The target was a carph-isopro domain-containing protein from Reyranella sp., possibly a single domain of it: MQTFADIIDAWESPAALADDLGEEVGTVRQWRNRNRLPDRVWKKIVEAARARGIEGVSLDVLAGIAERIAHVGRAASEAASAGQAG

The starting design was a minibinder of 71 residues: SLEEFKEARKELEAFKKDYKDDLTEDEVERLESLHDLSGDENLSSSMKAFLAREMKEEIKEIKERVARERQ

Predicted structure:
């Protein structure tokens, strides 16, 4: 799983995930559309995935996705300042 | 590193207390989420590094917002 949308798509539907998290379906659809998953639901989504037998959903996977998103932003910033020490 | 992670957790707690009246509801929610995740006894080294960085970045962003509003 490479994106938050991939995590969300592991459920049969956005409604199924929304039910597991106690969230509105529209909220889950917006997360998928924006490729975002707020860290406030990370523990709950890991537990829900385990309960459903969905593999590949862990805190490390979620952090890796968030890291890649944040790294793209930092890489652009670091490249812009690469000619300056410290 | 484990020391950076421990210091980041301690800094987060002190920051929440020091800025209690300056935090938005969304900022409180995010800080509490990061703290809750950081309290897991089975965190990998990579997860600890991620959380340490995220906590520091969130604190920095909030301090910058508050500084702008106090001008």
């Amino acid at each position: 799983m490479q994106t938050f949308a991939d995590i969300i798509d592991a459920w049969e539907s956005p409604a199924a995930l929304a039910d597991d998290l106690g969230e509105e379906v529209g909220t889950v659809r917006q997360w998928r559309n924006r490729n975002r998953l707020p860290d406030r639901v990370w523990k709950k989504i890991v537990e829900a995935a385990r309960a459903r037998g969905i593999e590949g959903v862990s805190l490390d996977v979620l952090a890796g996705i968030a890291e890649r998103i944040a790294h793209v932003g930092r890489a652009a910033s670091e490249a812009a300042s690469a000619g300056q020490a410290g | 590193s484990l020391e950076e992670f421990k210091e980041a957790r301690k800094e987060l707690e002190a920051f929440k207390k020091d800025y209690k009246d300056d935090l938005t509801e969304d900022e409180v929610e995010r800080l509490e989420s990061l703290h809750d995740l950081s309290g897991d006894e089975n965190l990998s080294s990579s997860m600890k590094a991620f959380l340490a960085r995220e906590m520091k970045e969130e604190i920095k962003e909030i301090k910058e917002r508050v500084a702008r509003e106090r001008q």

The site lay on the target's helices. It combined nonpolar residues (W42, L59, A63, A66 and A70) with acidic ones (D39, D60 and E67) and basic ones (R40 and K43). Nothing was tested at the bench, so all structures and binding effects are computed predictions. The starting design, which could not be placed on the target with confidence, served as the initial lead, and each round mutated the current lead and was compared with it.

Round 1 changed L to I at position 37, in the binder's second helix, and was predicted to weaken binding. Isoleucine is as large and nonpolar as leucine but branches closer to the backbone, which helices tolerate less well. Neither design had a reliable placement, so no contact could account for the result.

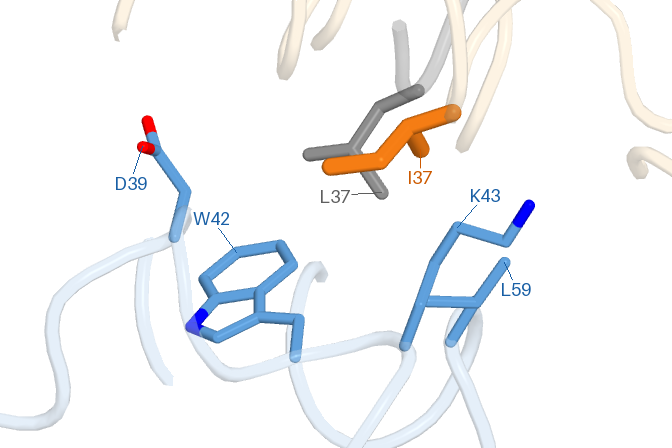
L to I at binder position 37, with the old side chain in gray, the new one in orange and target D39, W42, K43 and L59 in blue. These views use one predicted model apiece and draw its polar contacts as dashes; the text follows the consensus of the predictions, so the two can differ.

Round 2 combined S to E at position 33, in the second helix, with E to F at position 58, in the third. The variant was expected to be a weaker binder. It gained a negative charge at one position and traded one for an aromatic ring at the other, but its binding mode stayed uncertain and neither mutation could be blamed individually.

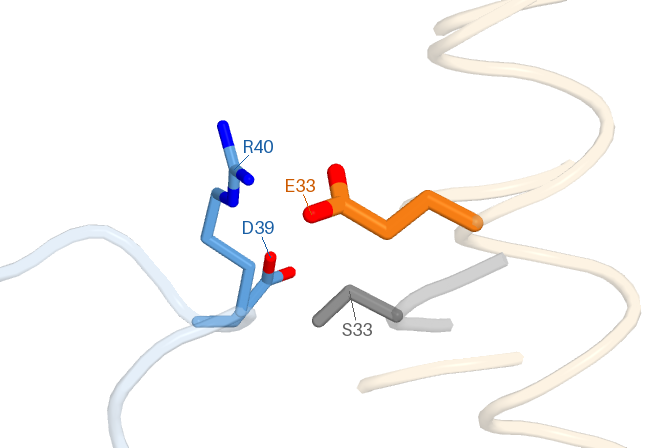
S to E at binder position 33, shown with target D39 and R40.

In round 3, M to Q at position 47 and F to Y at position 50 gave a design predicted to bind more weakly. Both mutations made the third helix more polar, through an amide and a hydroxyl respectively. Such groups are costly to bury without hydrogen-bond partners, although there was no dependable complex in which to check that explanation.

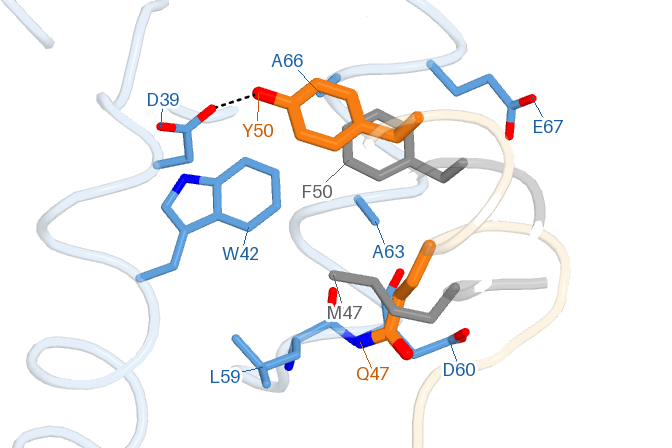
M to Q at binder position 47 and F to Y at position 50, with target D39, W42, L59, D60, A63, A66 and E67.

Round 4 introduced S to Y at position 44, in the loop between the second and third helices, and binding was predicted to weaken. A small polar side chain had become a bulky aromatic one. With the binder's orientation unresolved before and after, the cause remained open.

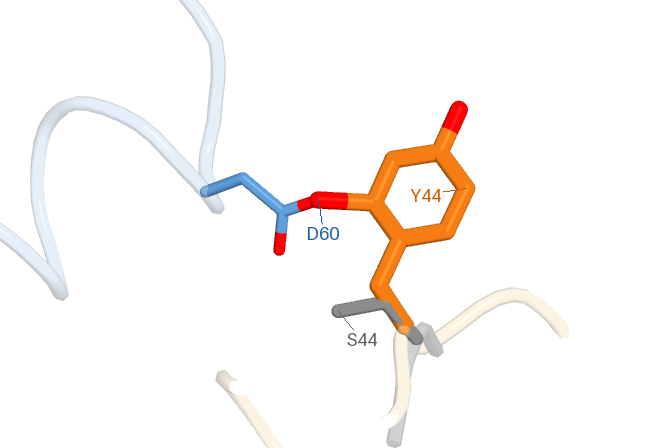
S to Y at binder position 44, shown with target D60.

Round 5 tried F to L at position 50, in the third helix, which was expected to make a weaker binder. Leucine kept the position nonpolar but gave up the broad, flat ring. This hinted that size or shape mattered there, though neither design docked convincingly enough to show why.

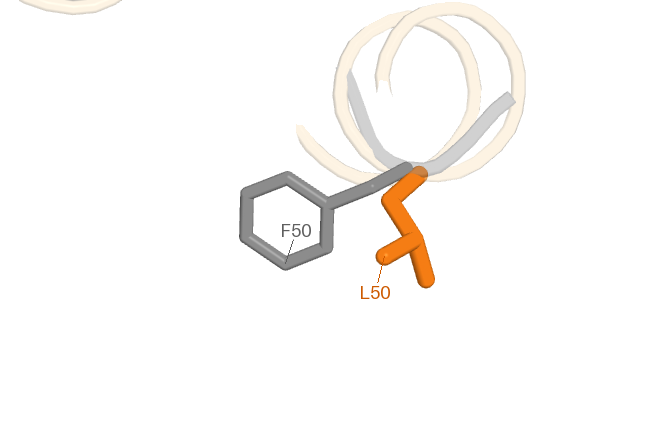
F to L at binder position 50, with the old binder laid onto the new pose and no target residue close enough to draw.

In round 6, D to E at position 36, in the second helix, left predicted binding about the same. The mutation kept the negative charge and lengthened the side chain by one methylene group. The complex was still poorly defined, and the mutation was not retained.

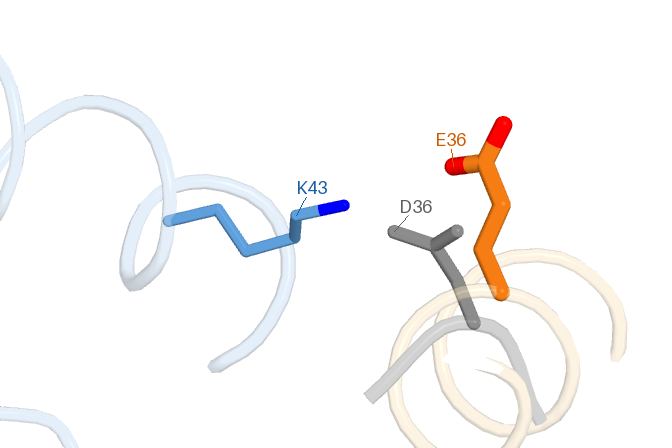
D to E at binder position 36, shown with target K43.

Round 7 changed S to H at position 44, and the variant was predicted to bind more weakly. Histidine, like tyrosine, put a ring in place of serine, so this loop position may have preferred a small side chain. No trustworthy contacts were available to confirm this, and the starting design remained the current lead.

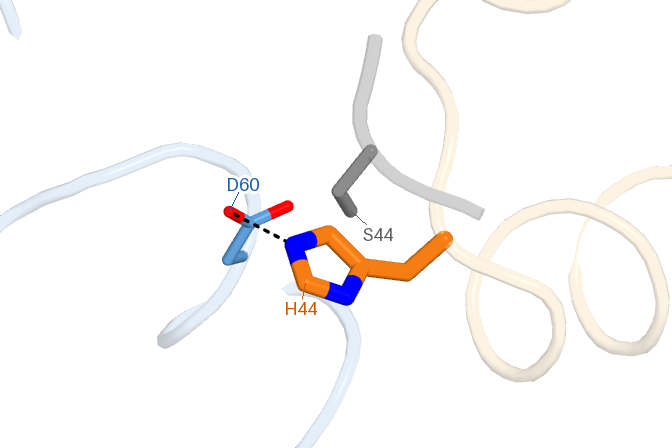
S to H at binder position 44, shown with target D60.

Round 8 paired D to T at position 40, in the loop, with M to A at position 47, in the third helix. Together they were predicted to strengthen binding, and the variant became the current lead. The binder now took up a well-defined position, with its T40 resting against target L59 and its A47 grazing target D60 and A63. Threonine is uncharged and has a methyl group, which plausibly suited the target's leucine better than aspartate had, while the small alanine may have let the helix approach more closely. Neither mutation was tried alone, so the credit belonged to the pair.

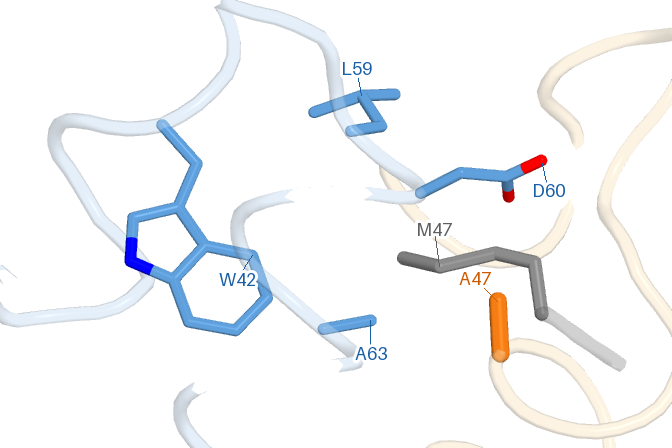
M to A at binder position 47, shown with target W42, L59, D60 and A63.

In round 9, K to H at position 56, in the third helix, made no appreciable difference to predicted binding. Neither lysine nor histidine engaged the target consistently, which fitted a position outside the interface. The current lead kept its lysine.

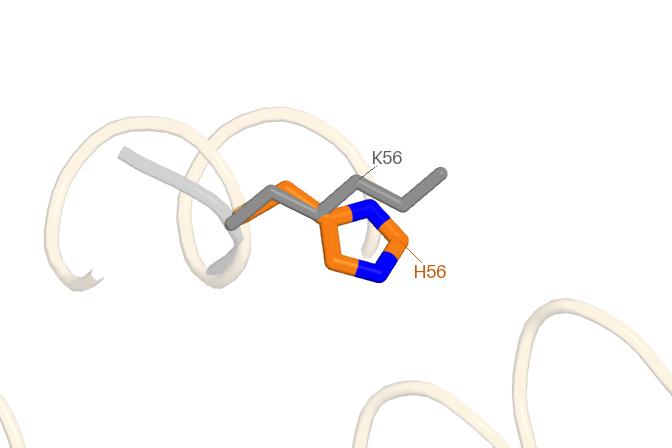
K to H at binder position 56, with no target residue near enough to be drawn.

Round 10 combined L to S at position 43, in the loop, with F to L at position 50, and was predicted to weaken binding greatly. In the current lead, binder L43 lay against target L59, and binder F50 covered target W42, A63, A66 and E67. The variant could no longer be placed reliably and was discarded. Both mutations reduced nonpolar surface at the interface, a likely cause of the loss. The result agreed with round 5, but the share due to each mutation was unknown.

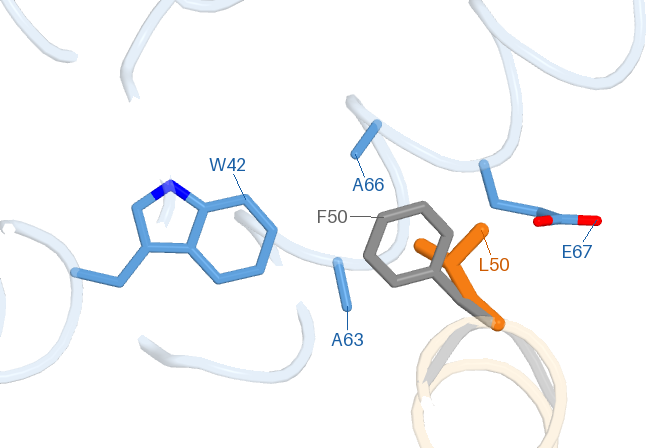
F to L at binder position 50, with the variant laid onto the earlier design's pose beside target W42, A63, A66 and E67.

Round 11 changed R to Q at position 30, in the second helix, and A to E at position 47, giving what was expected to be a much weaker binder. Binder R30 had leaned on target D39 and formed a salt bridge with it, while binder A47 had sat lightly against target D60 and A63. After the mutations, no clear binding mode remained. Neutral glutamine cannot form that salt bridge, and glutamate would bring bulk and a like charge toward target D60. Either effect, or both, could have been responsible, and the pair was dropped.

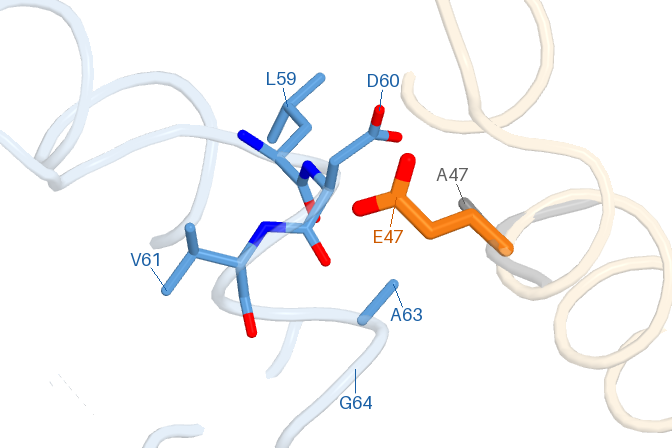
A to E at binder position 47, with the variant laid onto the earlier design's pose beside target L59, D60, V61, A63 and G64.

In round 12, A to Q at position 52, in the third helix, produced a design predicted to bind much more tightly, and it became the current lead. Neither alanine nor glutamine made a persistent contact with the target. Elsewhere, binder L34 gained packing against target D39. An indirect effect on how the binder's helices sat together was possible, but the contacts did not explain so large a gain.

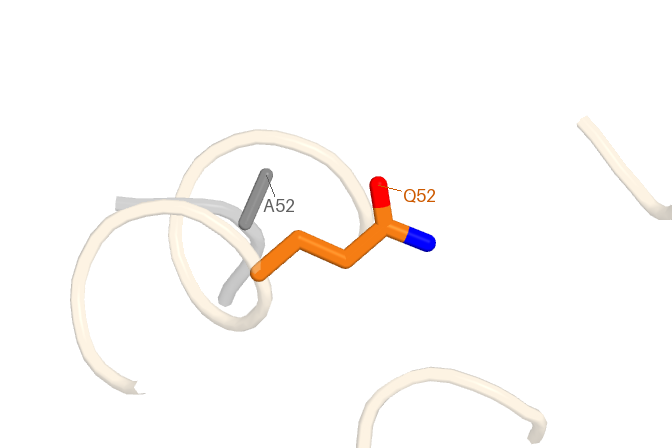
A to Q at binder position 52, with no target residue close enough to be shown.

Round 13 changed S to T at position 33, in the second helix, and was predicted to strengthen binding. Serine had only brushed target D39 and R40, whereas threonine settled against D39. Threonine keeps the hydroxyl and adds a methyl group, which probably filled a small gap without placing a charge beside the aspartate, as the glutamate of round 2 might have done. The mutation was carried forward into the current lead.

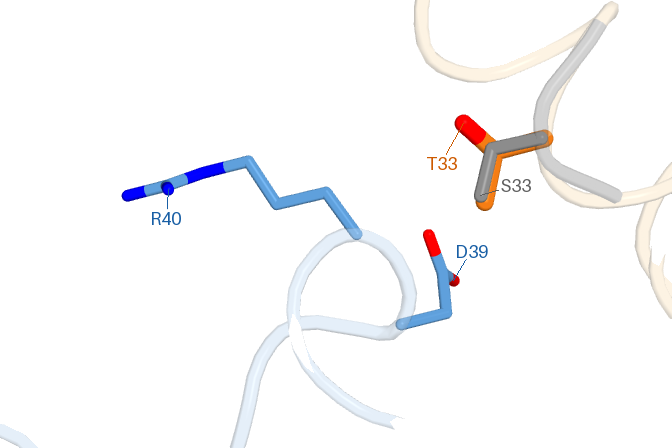
S to T at binder position 33, shown with target D39 and R40.

With E to R at position 54, in the third helix, the round 14 design was predicted to bind more weakly. Glutamate had made a glancing contact with target A70, but arginine found no regular partner, and binder F50 lost its packing against target A63. The longer, oppositely charged side chain may have disturbed how this helix was seated. The current lead retained E54.

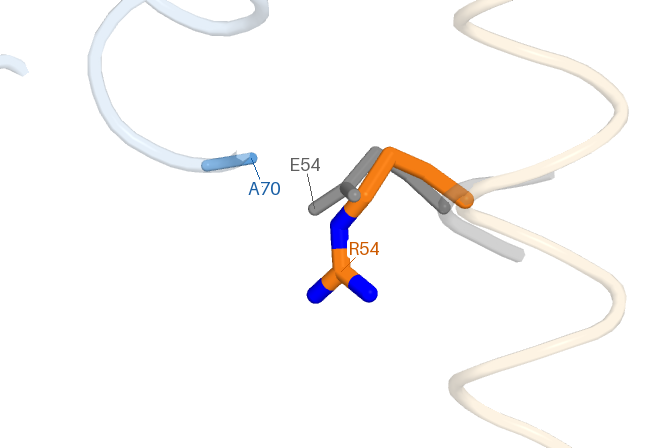
E to R at binder position 54, shown with target A70.

Round 15 introduced L to K at position 37, in the second helix, and the variant was expected to be a far weaker binder. Leucine had nestled among target D39, W42, K43 and L59, whereas the lysine variant had no dependable placement. Lysine would put a positive charge against tryptophan and leucine and near the target's own K43, which probably outweighed any attraction to D39. Since isoleucine had also fared worse in the less certain setting of round 1, shape seemed to matter along with nonpolar character. Leucine stayed.

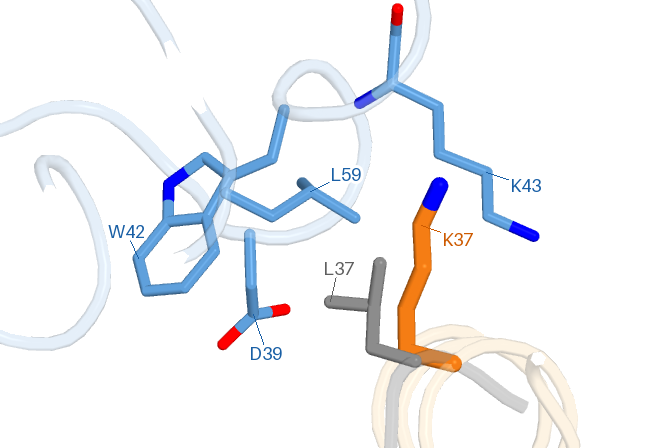
L to K at binder position 37, with the variant laid onto the earlier design's pose beside target D39, W42, K43 and L59.

In round 16, E to Y at position 29, in the second helix, left predicted binding essentially unchanged. Glutamate had made no lasting contact with the target, while tyrosine lay against target R40. Aromatic rings often pair well with arginine, but here the added contact brought no evident benefit, and the mutation was not adopted.

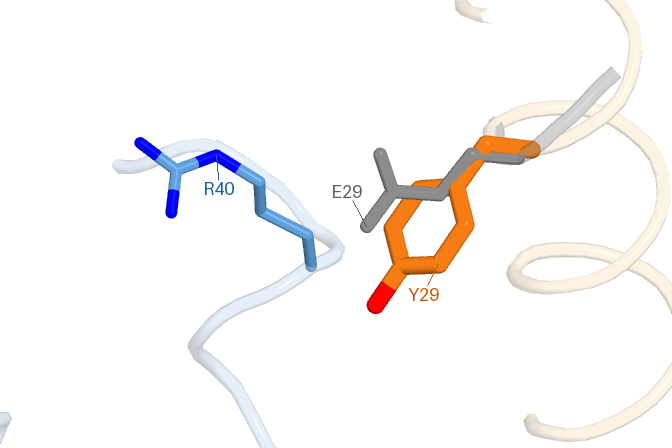
E to Y at binder position 29, shown with target R40.

The best design overall was the one from round 13: SLEEFKEARKELEAFKKDYKDDLTEDEVERLETLHDLSGTENLSSSAKAFLQREMKEEIKEIKERVARERQ

It carried S to T at position 33, D to T at position 40, M to A at position 47 and A to Q at position 52. It was predicted to bind far more tightly than the starting design, and its interface was modelled with confidence.

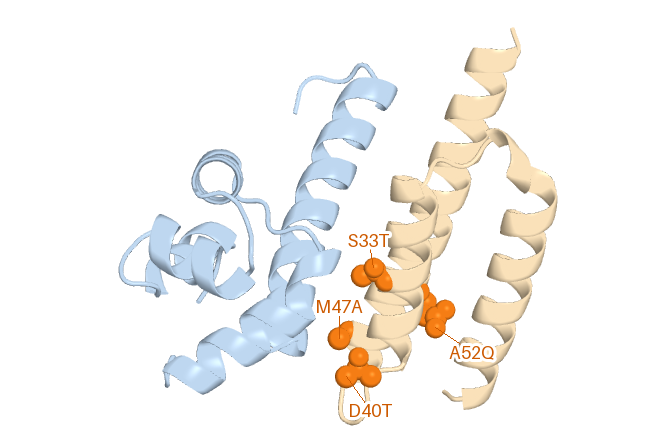
The whole final complex, with the target in pale blue, the binder in pale orange and the side chains that differ from the start as orange spheres.

For this target, the predictions favored a nonpolar center flanked by complementary charges. Binder L37 filled the space among target D39, W42, K43 and L59, and the ring of binder F50 lay across target A63, A66 and E67. In the binder's loop, T40 and L43 both met target L59, with L43 also reaching D60. Binder S44 hydrogen-bonded to target D60, including through the backbone, and binder A47 fitted against the same residue. Binder T33 and L34 pressed against target D39. Around these contacts, salt bridges joined binder R30 to target D39, binder D36 to target K43 and binder R53 to target E67.

The favored binder therefore had leucine at 37, phenylalanine at 50, nonpolar side chains at 34 and 43, and small uncharged ones at 33, 40, 44 and 47. It was basic at 30 and 53 and acidic at 36, and it benefited from glutamine at 52 for reasons the contacts left unclear. The predictions argued against lysine at 37 and arginine at 54 and, less securely, against isoleucine at 37, rings at 44 and leucine at 50. On the evidence of paired mutations only, they also discouraged trimming the nonpolar side chain at 43, removing the positive charge at 30 and placing an acid at 47, beside target D60.